# Minibinder variants against CutA

The target is the divalent-cation tolerance protein CutA from Synechococcus.

Target sequence: MISGNSLQPMRLVLTTCADHASADQLARHLLERRLAACVSLLPITSCYHWQGELQQEQEVQMVIKTSADQLPRLLKAVSHRHSYEVPELVVLEACAAGSYGAWLLDAVDPR

Starting binder sequence: NRKAKNRKIVKDAELDGVEFILFVDLDEEENLYRLYVDFMEDPSGELYFIAEAPADLTEKEIYGLYEEYLGDVKKLVEEFQ

Predicted starting complex, target first:
Amino acid sequence: MISGNSLQPMRLVLTTCADHASADQLARHLLERRLAACVSLLPITSCYHWQGELQQEQEVQMVIKTSADQLPRLLKAVSHRHSYEVPELVVLEACAAGSYGAWLLDAVDPR
Amino acid sequence: NRKAKNRKIVKDAELDGVEFILFVDLDEEENLYRLYVDFMEDPSGELYFIAEAPADLTEKEIYGLYEEYLGDVKKLVEEFQ
Repeated sequence: MISGNSLQPMRLVLTTCADHASADQLARHLLERRLAACVSLLPITSCYHWQGELQQEQEVQMVIKTSADQLPRLLKAVSHRHSYEVPELVVLEACAAGSYGAWLLDAVDPR
Repeated sequence: NRKAKNRKIVKDAELDGVEFILFVDLDEEENLYRLYVDFMEDPSGELYFIAEAPADLTEKEIYGLYEEYLGDVKKLVEEFQ
């Protein structure tokens, strides 16, 4: 049984950058502006079709953790600062449990 | 999807409690930068055009566009309120 008092609404945003430097720069901006509580950077290989040909690219997956309240500002910041013209932007609704949830909300609370 | 964006951020700013992003997009066909404001609190996604600038501006000159067009930016901030 899930206790409502132990769960806080949060958002996960997935976006992929061309390299670690681009992802790191974006992540630092989001954290500095308190738009995200935490950003995980994962080196990945992306496979996709482009102009009729199969591509395989080394990229960096960003997993951005934020509150529901900060999501609109976060999406604007990512949209403006992302290096790709049409970047991956996947939003997941989630719940943050216990002390982690409390920490997350405090980390993105505007000063 | 992986095509590089032709956008450069001029400034993340706040005037009179209004947050916005000032940026340029490169119009490759016209070979010009177009300067826009996007208000952080505006859910519509509307971009507000300020001016055109030469495409050969240096990065330093691009950052200078904020002060160059500050009067126009202030007018937009007042109208947004």

All structures and binding effects described here are computed predictions, not laboratory measurements.

## p.Ile21Gln

On a quick pass, p.Ile21Gln seems to hurt predicted binding. In the parent, here the starting design, binder Ile21 sits on strand 2 and rests against target His80. With glutamine, the binder cannot be placed reliably on the target. A polar amide is probably a poor substitute for a nonpolar side chain against this ring. The parent stays.

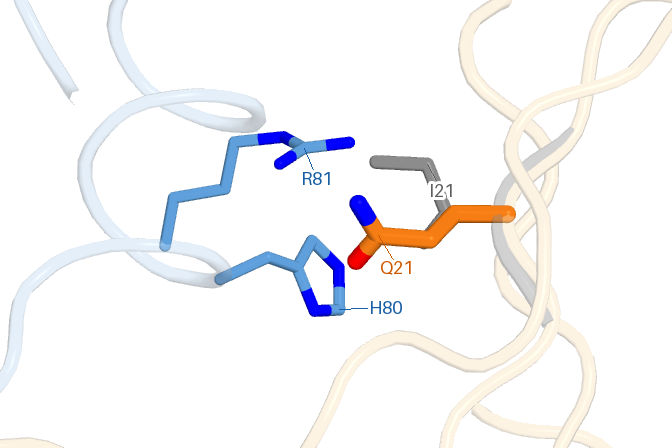
The p.Ile21Gln variant is laid onto the parent's pose, with the old side chain gray, the new one orange, and target His80 and Arg81 blue. Dashes in these pictures mark polar contacts in a single prediction; the discussion ignores those that don't recur across predictions.

## p.Lys5Asn/p.Ile9Val

The predicted outcome of p.Lys5Asn/p.Ile9Val is a gain in binding to the target. Binder loop residue Asn5 keeps lysine's hydrogen bonds to the backbone of target Ser79, His82 and Ser83, and packs against target Ser83 as well as Tyr84 and Glu85. On binder strand 1, Val9 touches target His80 and Arg81 as isoleucine does. The shorter side chains may fit more neatly, though neither can be credited alone. This variant becomes the parent.

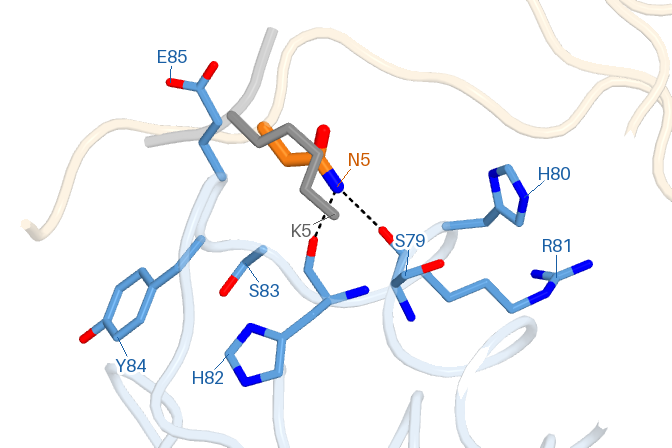
Mutation p.Lys5Asn is shown with target residues Ser79 through Glu85.

## p.Lys3Arg

There is reason to expect that p.Lys3Arg makes binding neither stronger nor weaker. Either residue in this binder loop lies against target Glu85 and forms a backbone-to-backbone hydrogen bond with it, but arginine lacks lysine's salt bridge. That charge pair may therefore add little. The parent keeps Lys3.

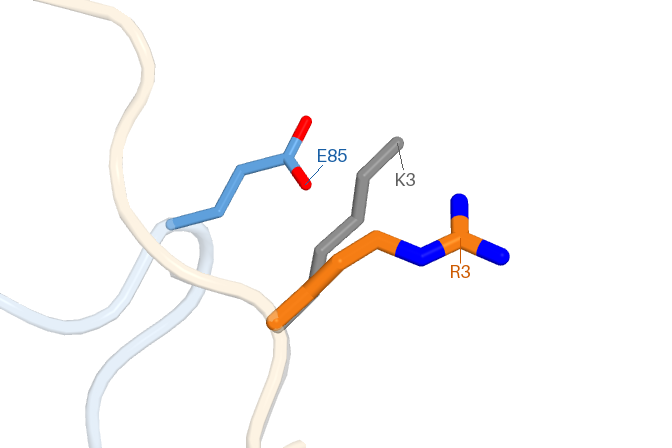
Mutation p.Lys3Arg appears beside target Glu85.

## p.Ile21Met/p.Glu41Asp

What p.Ile21Met/p.Glu41Asp does to modelled binding is strengthen it. Binder Met21 reaches target Ala77 and Arg81 in addition to His80, while Asp41, in a binder loop, preserves the salt bridge to target Arg73. Binder Asn5 loses its hydrogen bond to target Ser79. Flexible, nonpolar methionine plausibly follows the target helix better than branched isoleucine, although its effect is not isolated. Both mutations pass into the new parent.

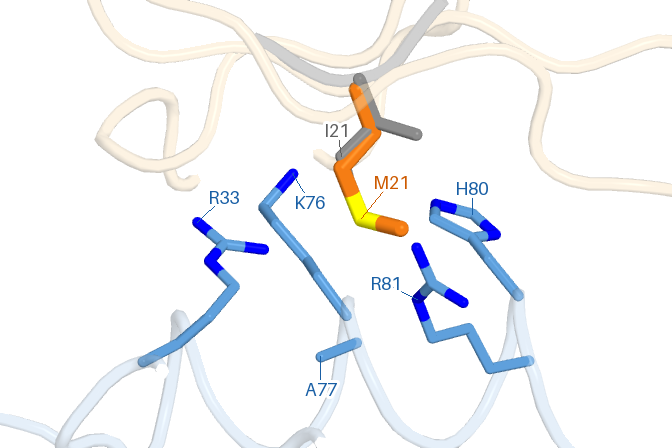
Mutation p.Ile21Met is drawn with target Arg33, Lys76, Ala77, His80 and Arg81.

## p.Phe23Tyr

When you put p.Phe23Tyr into the binder, predicted affinity falls. Either ring on binder strand 2 contacts target His80. Elsewhere, binder Met21 gains contact with target Lys76, and binder Asn1 loses a hydrogen bond to target Gln55. The added hydroxyl may be awkward to accommodate, but the contacts give no clear cause. The parent keeps Phe23.

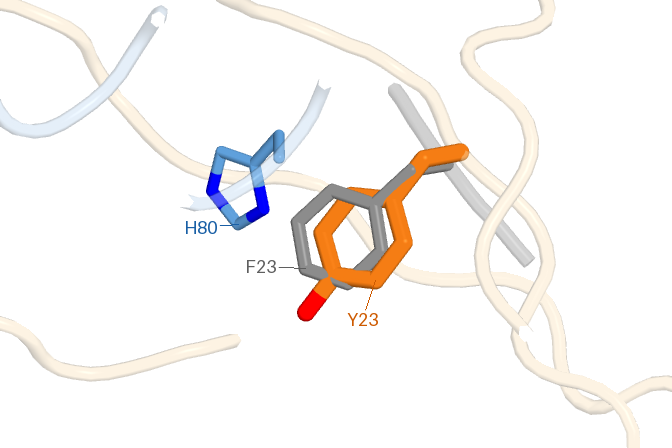
Mutation p.Phe23Tyr is shown next to target His80.

## p.Arg7Lys/p.Lys11Phe

At first look, p.Arg7Lys/p.Lys11Phe seems to hurt predicted binding badly. On binder strand 1, Lys7 retains arginine's hydrogen bond and packing with target His80, and position 11 has no stable target contact before or after. The losses lie elsewhere: binder Asn1 leaves target Trp50 and Gln55, and the backbone of binder Phe39 no longer bonds to target Lys76. Which mutation is responsible is unclear, and neither is kept.

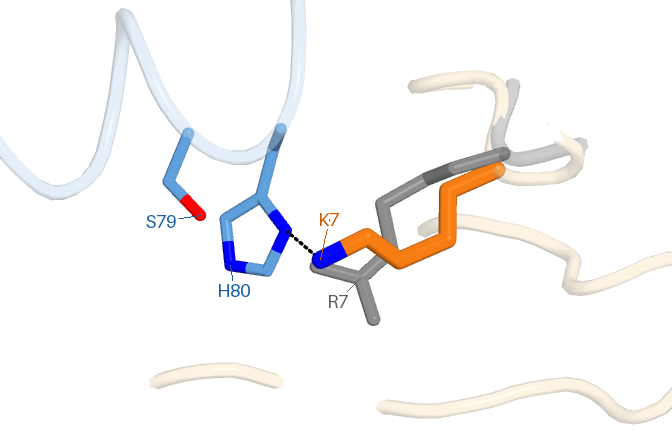
Mutation p.Arg7Lys appears with target Ser79 and His80.

## p.Val9Glu/p.Asp38Trp

The computed outcome of p.Val9Glu/p.Asp38Trp is a large loss of binding. In the parent, Val9 lies against target His80 and Arg81, while binder Asp38, on strand 3, forms a salt bridge with target Lys76 and a hydrogen bond with target His80. The variant has no dependable bound arrangement. Adding charge at a nonpolar contact and replacing a well-paired carboxylate with a bulky ring could each do harm. The parent stands.

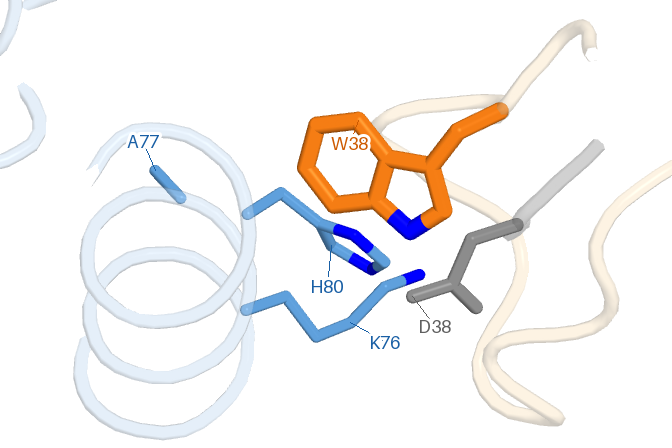
Mutation p.Asp38Trp is drawn with target Lys76, Ala77 and His80.

## p.Asn5Lys/p.Met40Leu

There is reason to expect that p.Asn5Lys/p.Met40Leu makes binding much weaker. Binder Lys5 still hydrogen-bonds to the target backbone, but nearby Lys3 loses its packing and salt bridge with target Glu85. In another binder loop, Leu40 touches only target Arg73, whereas methionine also reaches Lys76. Branched leucine may be unable to span that gap, though either mutation could drive the loss. Both are dropped.

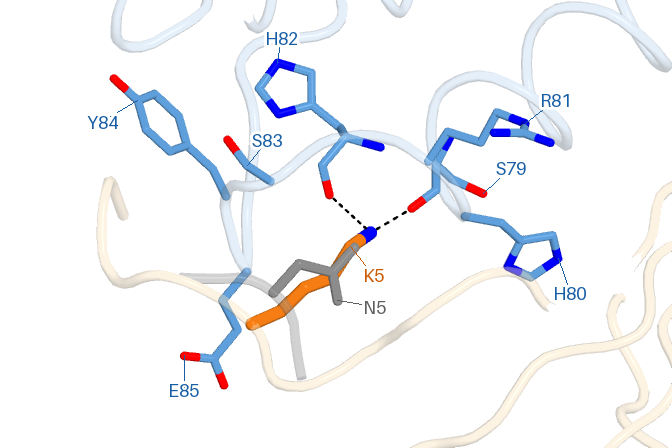
Mutation p.Asn5Lys is shown along target residues Ser79 through Glu85.

## p.Arg7Glu

What p.Arg7Glu is predicted to do to binding is strengthen it. Binder Glu7 hydrogen-bonds to and rests against target His80, just as arginine does. Binder Asn5 regains its bond to the backbone of target Ser79, while binder Asp12 loses its salt bridge to target Arg33. A negative charge probably suits a target helix bearing Arg73, Lys76 and Arg81 better than a positive one. This variant is the new parent.

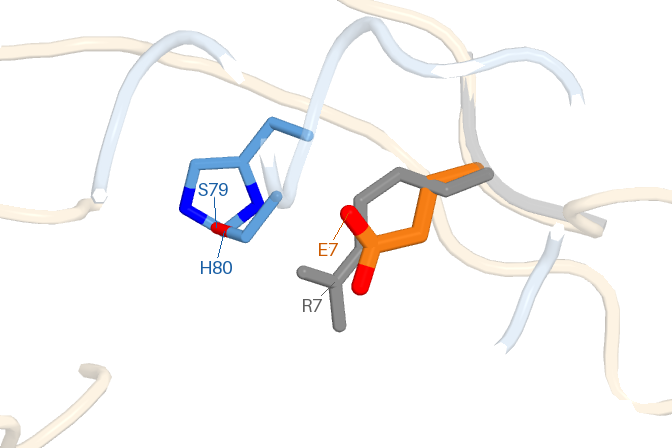
Mutation p.Arg7Glu appears beside target Ser79 and His80.

## p.Asn1Asp/p.Arg2Lys

When you put p.Asn1Asp/p.Arg2Lys into the binder, modelled affinity holds. The binder's first residue trades a glancing contact with target Tyr48 and Trp50 for an equally faint one with target Glu57. Binder Lys2 loses arginine's packing against target Tyr48 but keeps the salt bridge to target Glu59 and the contact with Tyr84. Either positive side chain apparently serves here. The parent is unchanged.

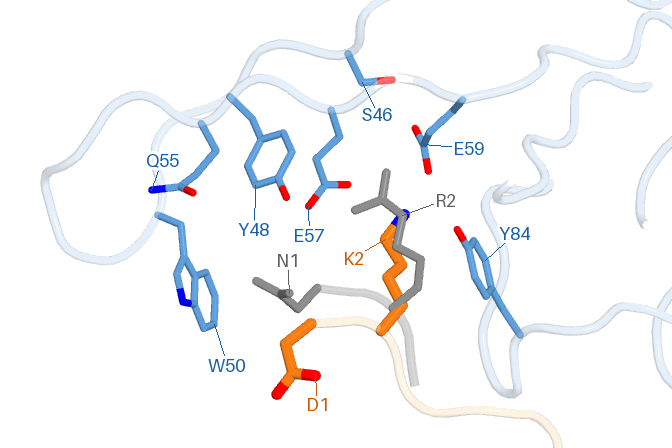
Mutations p.Asn1Asp/p.Arg2Lys are drawn with target residues including Tyr48, Trp50, Glu57, Glu59 and Tyr84.

## p.Phe39Glu

A quick pass on p.Phe39Glu suggests severe harm to predicted binding. Binder Phe39, on strand 3, hydrogen-bonds to target Lys76 through its backbone, and the variant yields no trustworthy placement. Since that bond does not use the side chain, the phenyl ring may instead support the binder's own structure in a way glutamate cannot. The parent keeps Phe39.

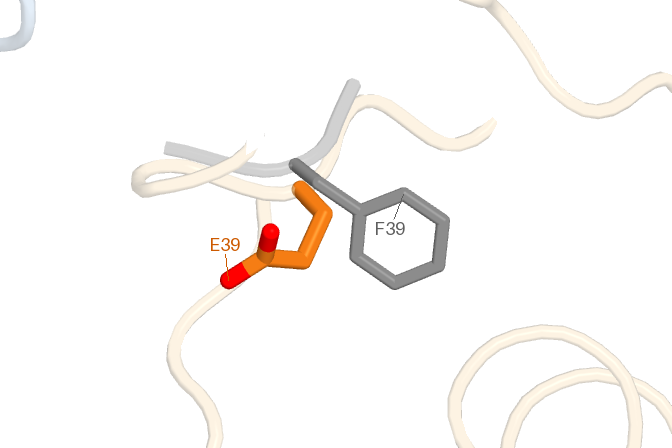
Mutation p.Phe39Glu is shown with no target residue near enough to draw.

## p.Met21Trp/p.Asp42Trp

The expected outcome of p.Met21Trp/p.Asp42Trp is a steep loss of binding. Binder Trp21 keeps target Ala77 and His80 but exchanges Arg81 for Lys76, and binder loop residue Trp42 retains the backbone bond to target Lys76. Packing disappears between binder Glu7 and target His80, and between binder Met40 and target Lys76. One or both large rings may crowd neighboring residues out of position. Neither is carried forward.

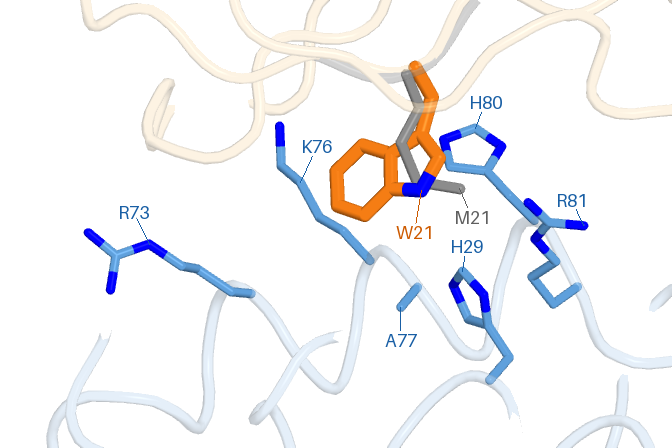
Mutation p.Met21Trp appears among target His29, Arg73, Lys76, Ala77, His80 and Arg81.

## p.Asp41Leu

There is reason to expect that p.Asp41Leu makes binding far weaker. Binder Asp41 forms a salt bridge with target Arg73, as glutamate does in the starting design. Leucine cannot make this pairing, and no convincing complex emerges. The loop position therefore seems to need an acidic side chain, and the parent retains Asp41.

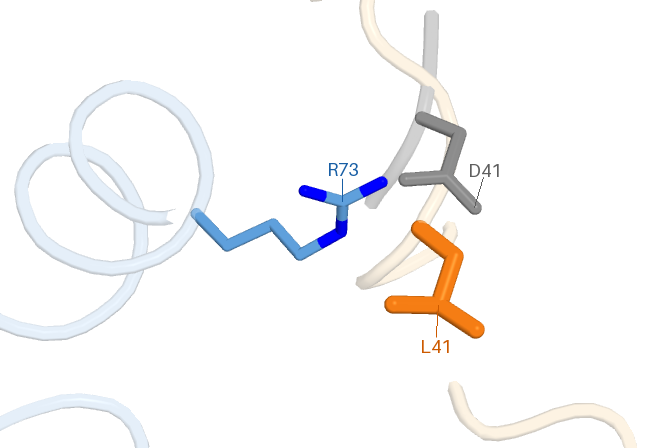
Mutation p.Asp41Leu is drawn beside target Arg73.

## p.Met21Tyr/p.Phe39Trp

What p.Met21Tyr/p.Phe39Trp does to computed binding is weaken it sharply. Binder Tyr21 gains a hydrogen bond to target His29 and contact with target Lys76 but leaves Arg81, while binder Trp39 keeps the backbone bond to target Lys76. Hydrogen bonds vanish from binder Asn5 to target Ser79 and His82, and from binder Glu7 to target His80. Extra bulk at either site may disturb more than the new contacts repay. The parent stays.

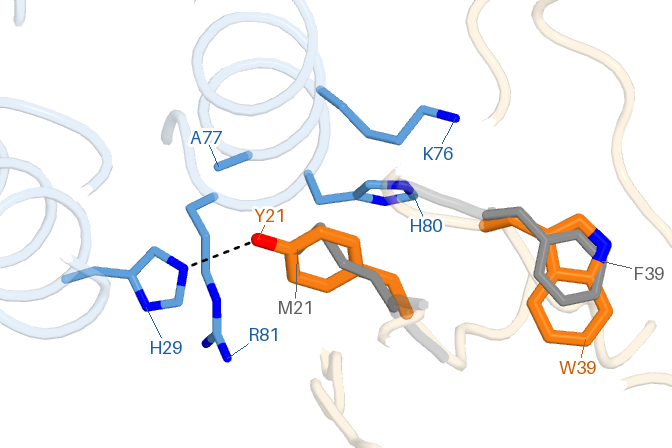
Mutations p.Met21Tyr/p.Phe39Trp are shown with target His29, Lys76, Ala77, His80 and Arg81.

## p.Val9Glu

When you put p.Val9Glu alone into the binder, predicted affinity falls steeply. The binder shifts, Glu9 makes no lasting target contact, and binder Val10 takes over against target His80 and Arg81. Binder Lys3 also lets go of target Glu85. Despite the positive charge nearby, this spot appears to favor nonpolar packing over a carboxylate. The parent keeps Val9.

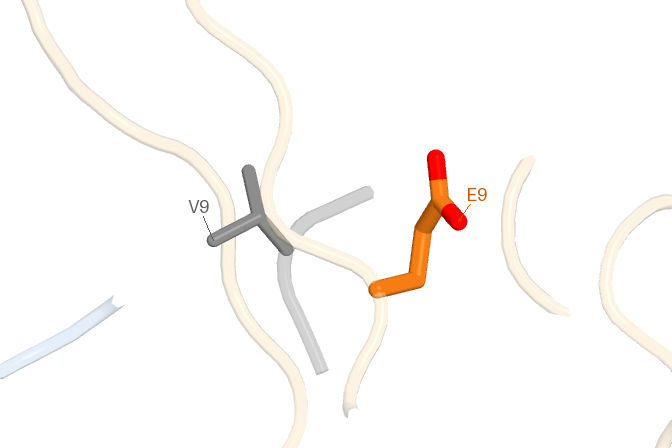
Mutation p.Val9Glu is shown with the parent laid onto the new pose and no target residue close enough to draw.

## p.Val9Ala

On a quick pass, p.Val9Ala seems to hurt modelled binding greatly. Binder Ala9 loses valine's hold on target His80 and Arg81, and binder Val10 again steps in. Binder Lys3 loses its backbone bond and salt bridge to target Glu85. Nonpolar character alone seems insufficient, as a methyl group is probably too small to fill the site. The mutation is dropped.

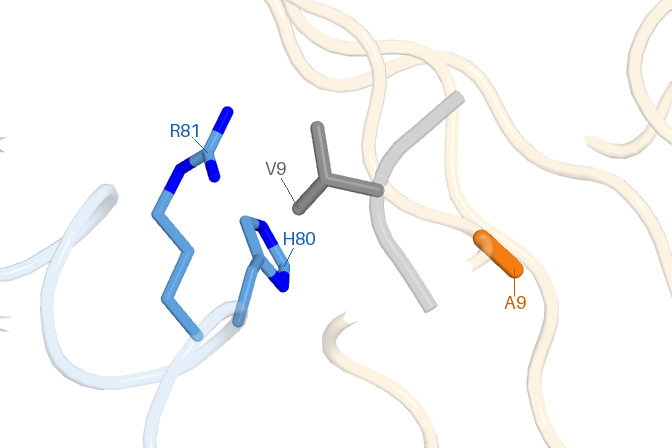
Mutation p.Val9Ala appears with target His80 and Arg81.

## p.Phe39Trp

The predicted outcome of p.Phe39Trp alone is a large loss of binding. Its backbone bond to target Lys76 survives, but adjacent binder Met40 no longer touches that lysine. The larger ring may distort the binder locally. This mutation could suffice to explain the p.Met21Tyr/p.Phe39Trp result, leaving tyrosine's own effect unknown. The parent is unchanged.

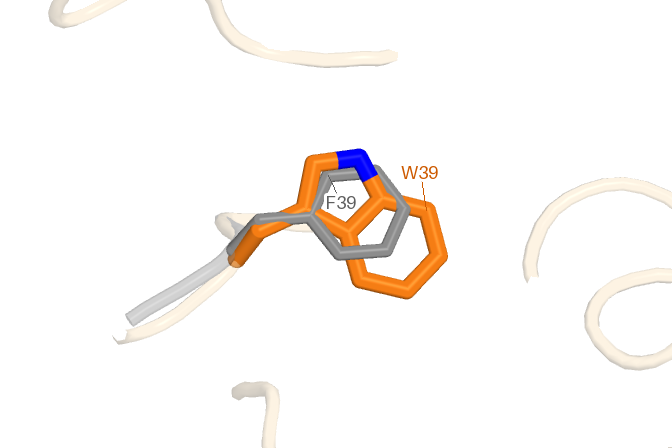
Mutation p.Phe39Trp is drawn without target residues, as none lies close enough.

## p.Phe23His/p.Leu47Lys

There is reason to expect that p.Phe23His/p.Leu47Lys makes binding much weaker. Binder His23 still meets target His80, while binder loop position 47 loses its faint contact with that residue. Binder Asp12 regains its salt bridge to target Arg33, but binder Asn5 loses its bond to target Ser79. More polar surroundings may suit target His80 poorly, though the two mutations cannot be separated. Neither is kept.

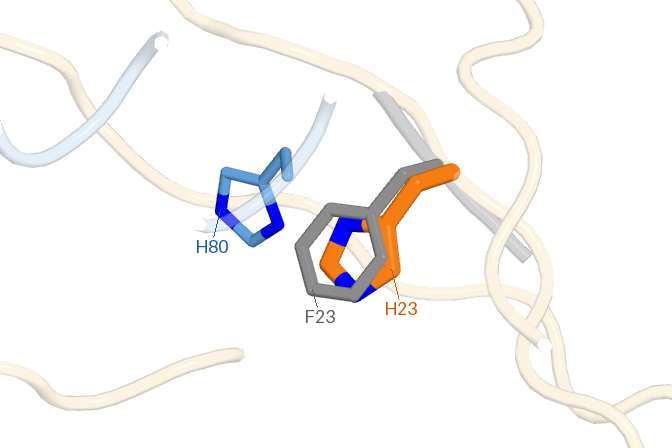
Mutation p.Phe23His is shown beside target His80.

## p.Lys5Asn/p.Arg7Glu/p.Ile9Val/p.Ile21Met/p.Glu41Asp

The best design overall carries these mutations. It is predicted to bind far better than the starting design, and its interface is modelled with confidence.

Final binder sequence: NRKANNEKVVKDAELDGVEFMLFVDLDEEENLYRLYVDFMDDPSGELYFIAEAPADLTEKEIYGLYEEYLGDVKKLVEEFQ

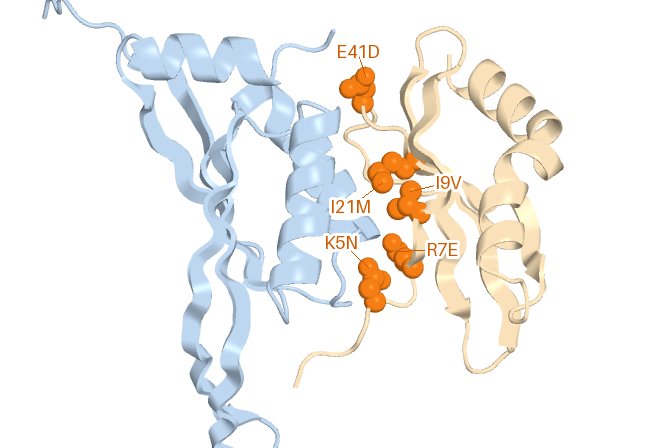
The whole final complex is shown with the target pale blue, the binder pale orange, and side chains that differ from the start as orange spheres.

## What the predictions favor against CutA

The predictions favor a binder that surrounds target His80 with closely fitted nonpolar side chains: Val9, Met21 and Phe23. Binder Glu7 and Asp38 add hydrogen bonds to the same histidine. Acidic residues suit the positive target helix, with binder Asp12 pairing with target Arg81, binder Glu19 and Asp41 with target Arg73, and binder Asp38 with target Lys76. Of the retained mutations, only p.Arg7Glu shows its predicted benefit in isolation.

Binder Lys3 and Asn5 hold the backbone of the target stretch from Ser79 to Glu85, and arginine or lysine at binder position 2 pairs with target Glu59. Conservative changes at binder positions 1 to 3 are tolerated. Binder Met40 spans target Arg73 and Lys76, while binder Phe39 and Asp42 bond to that lysine through their backbones.

In the binder, the predictions disfavor glutamate or alanine at position 9, glutamine at 21, tyrosine at 23 and leucine in place of the acid at 41. Large aromatics at 21, 38 and 42 are suspect, although they appear only in paired mutations. Phenylalanine is favored over both glutamate and tryptophan at 39, even though its target contact runs through the backbone.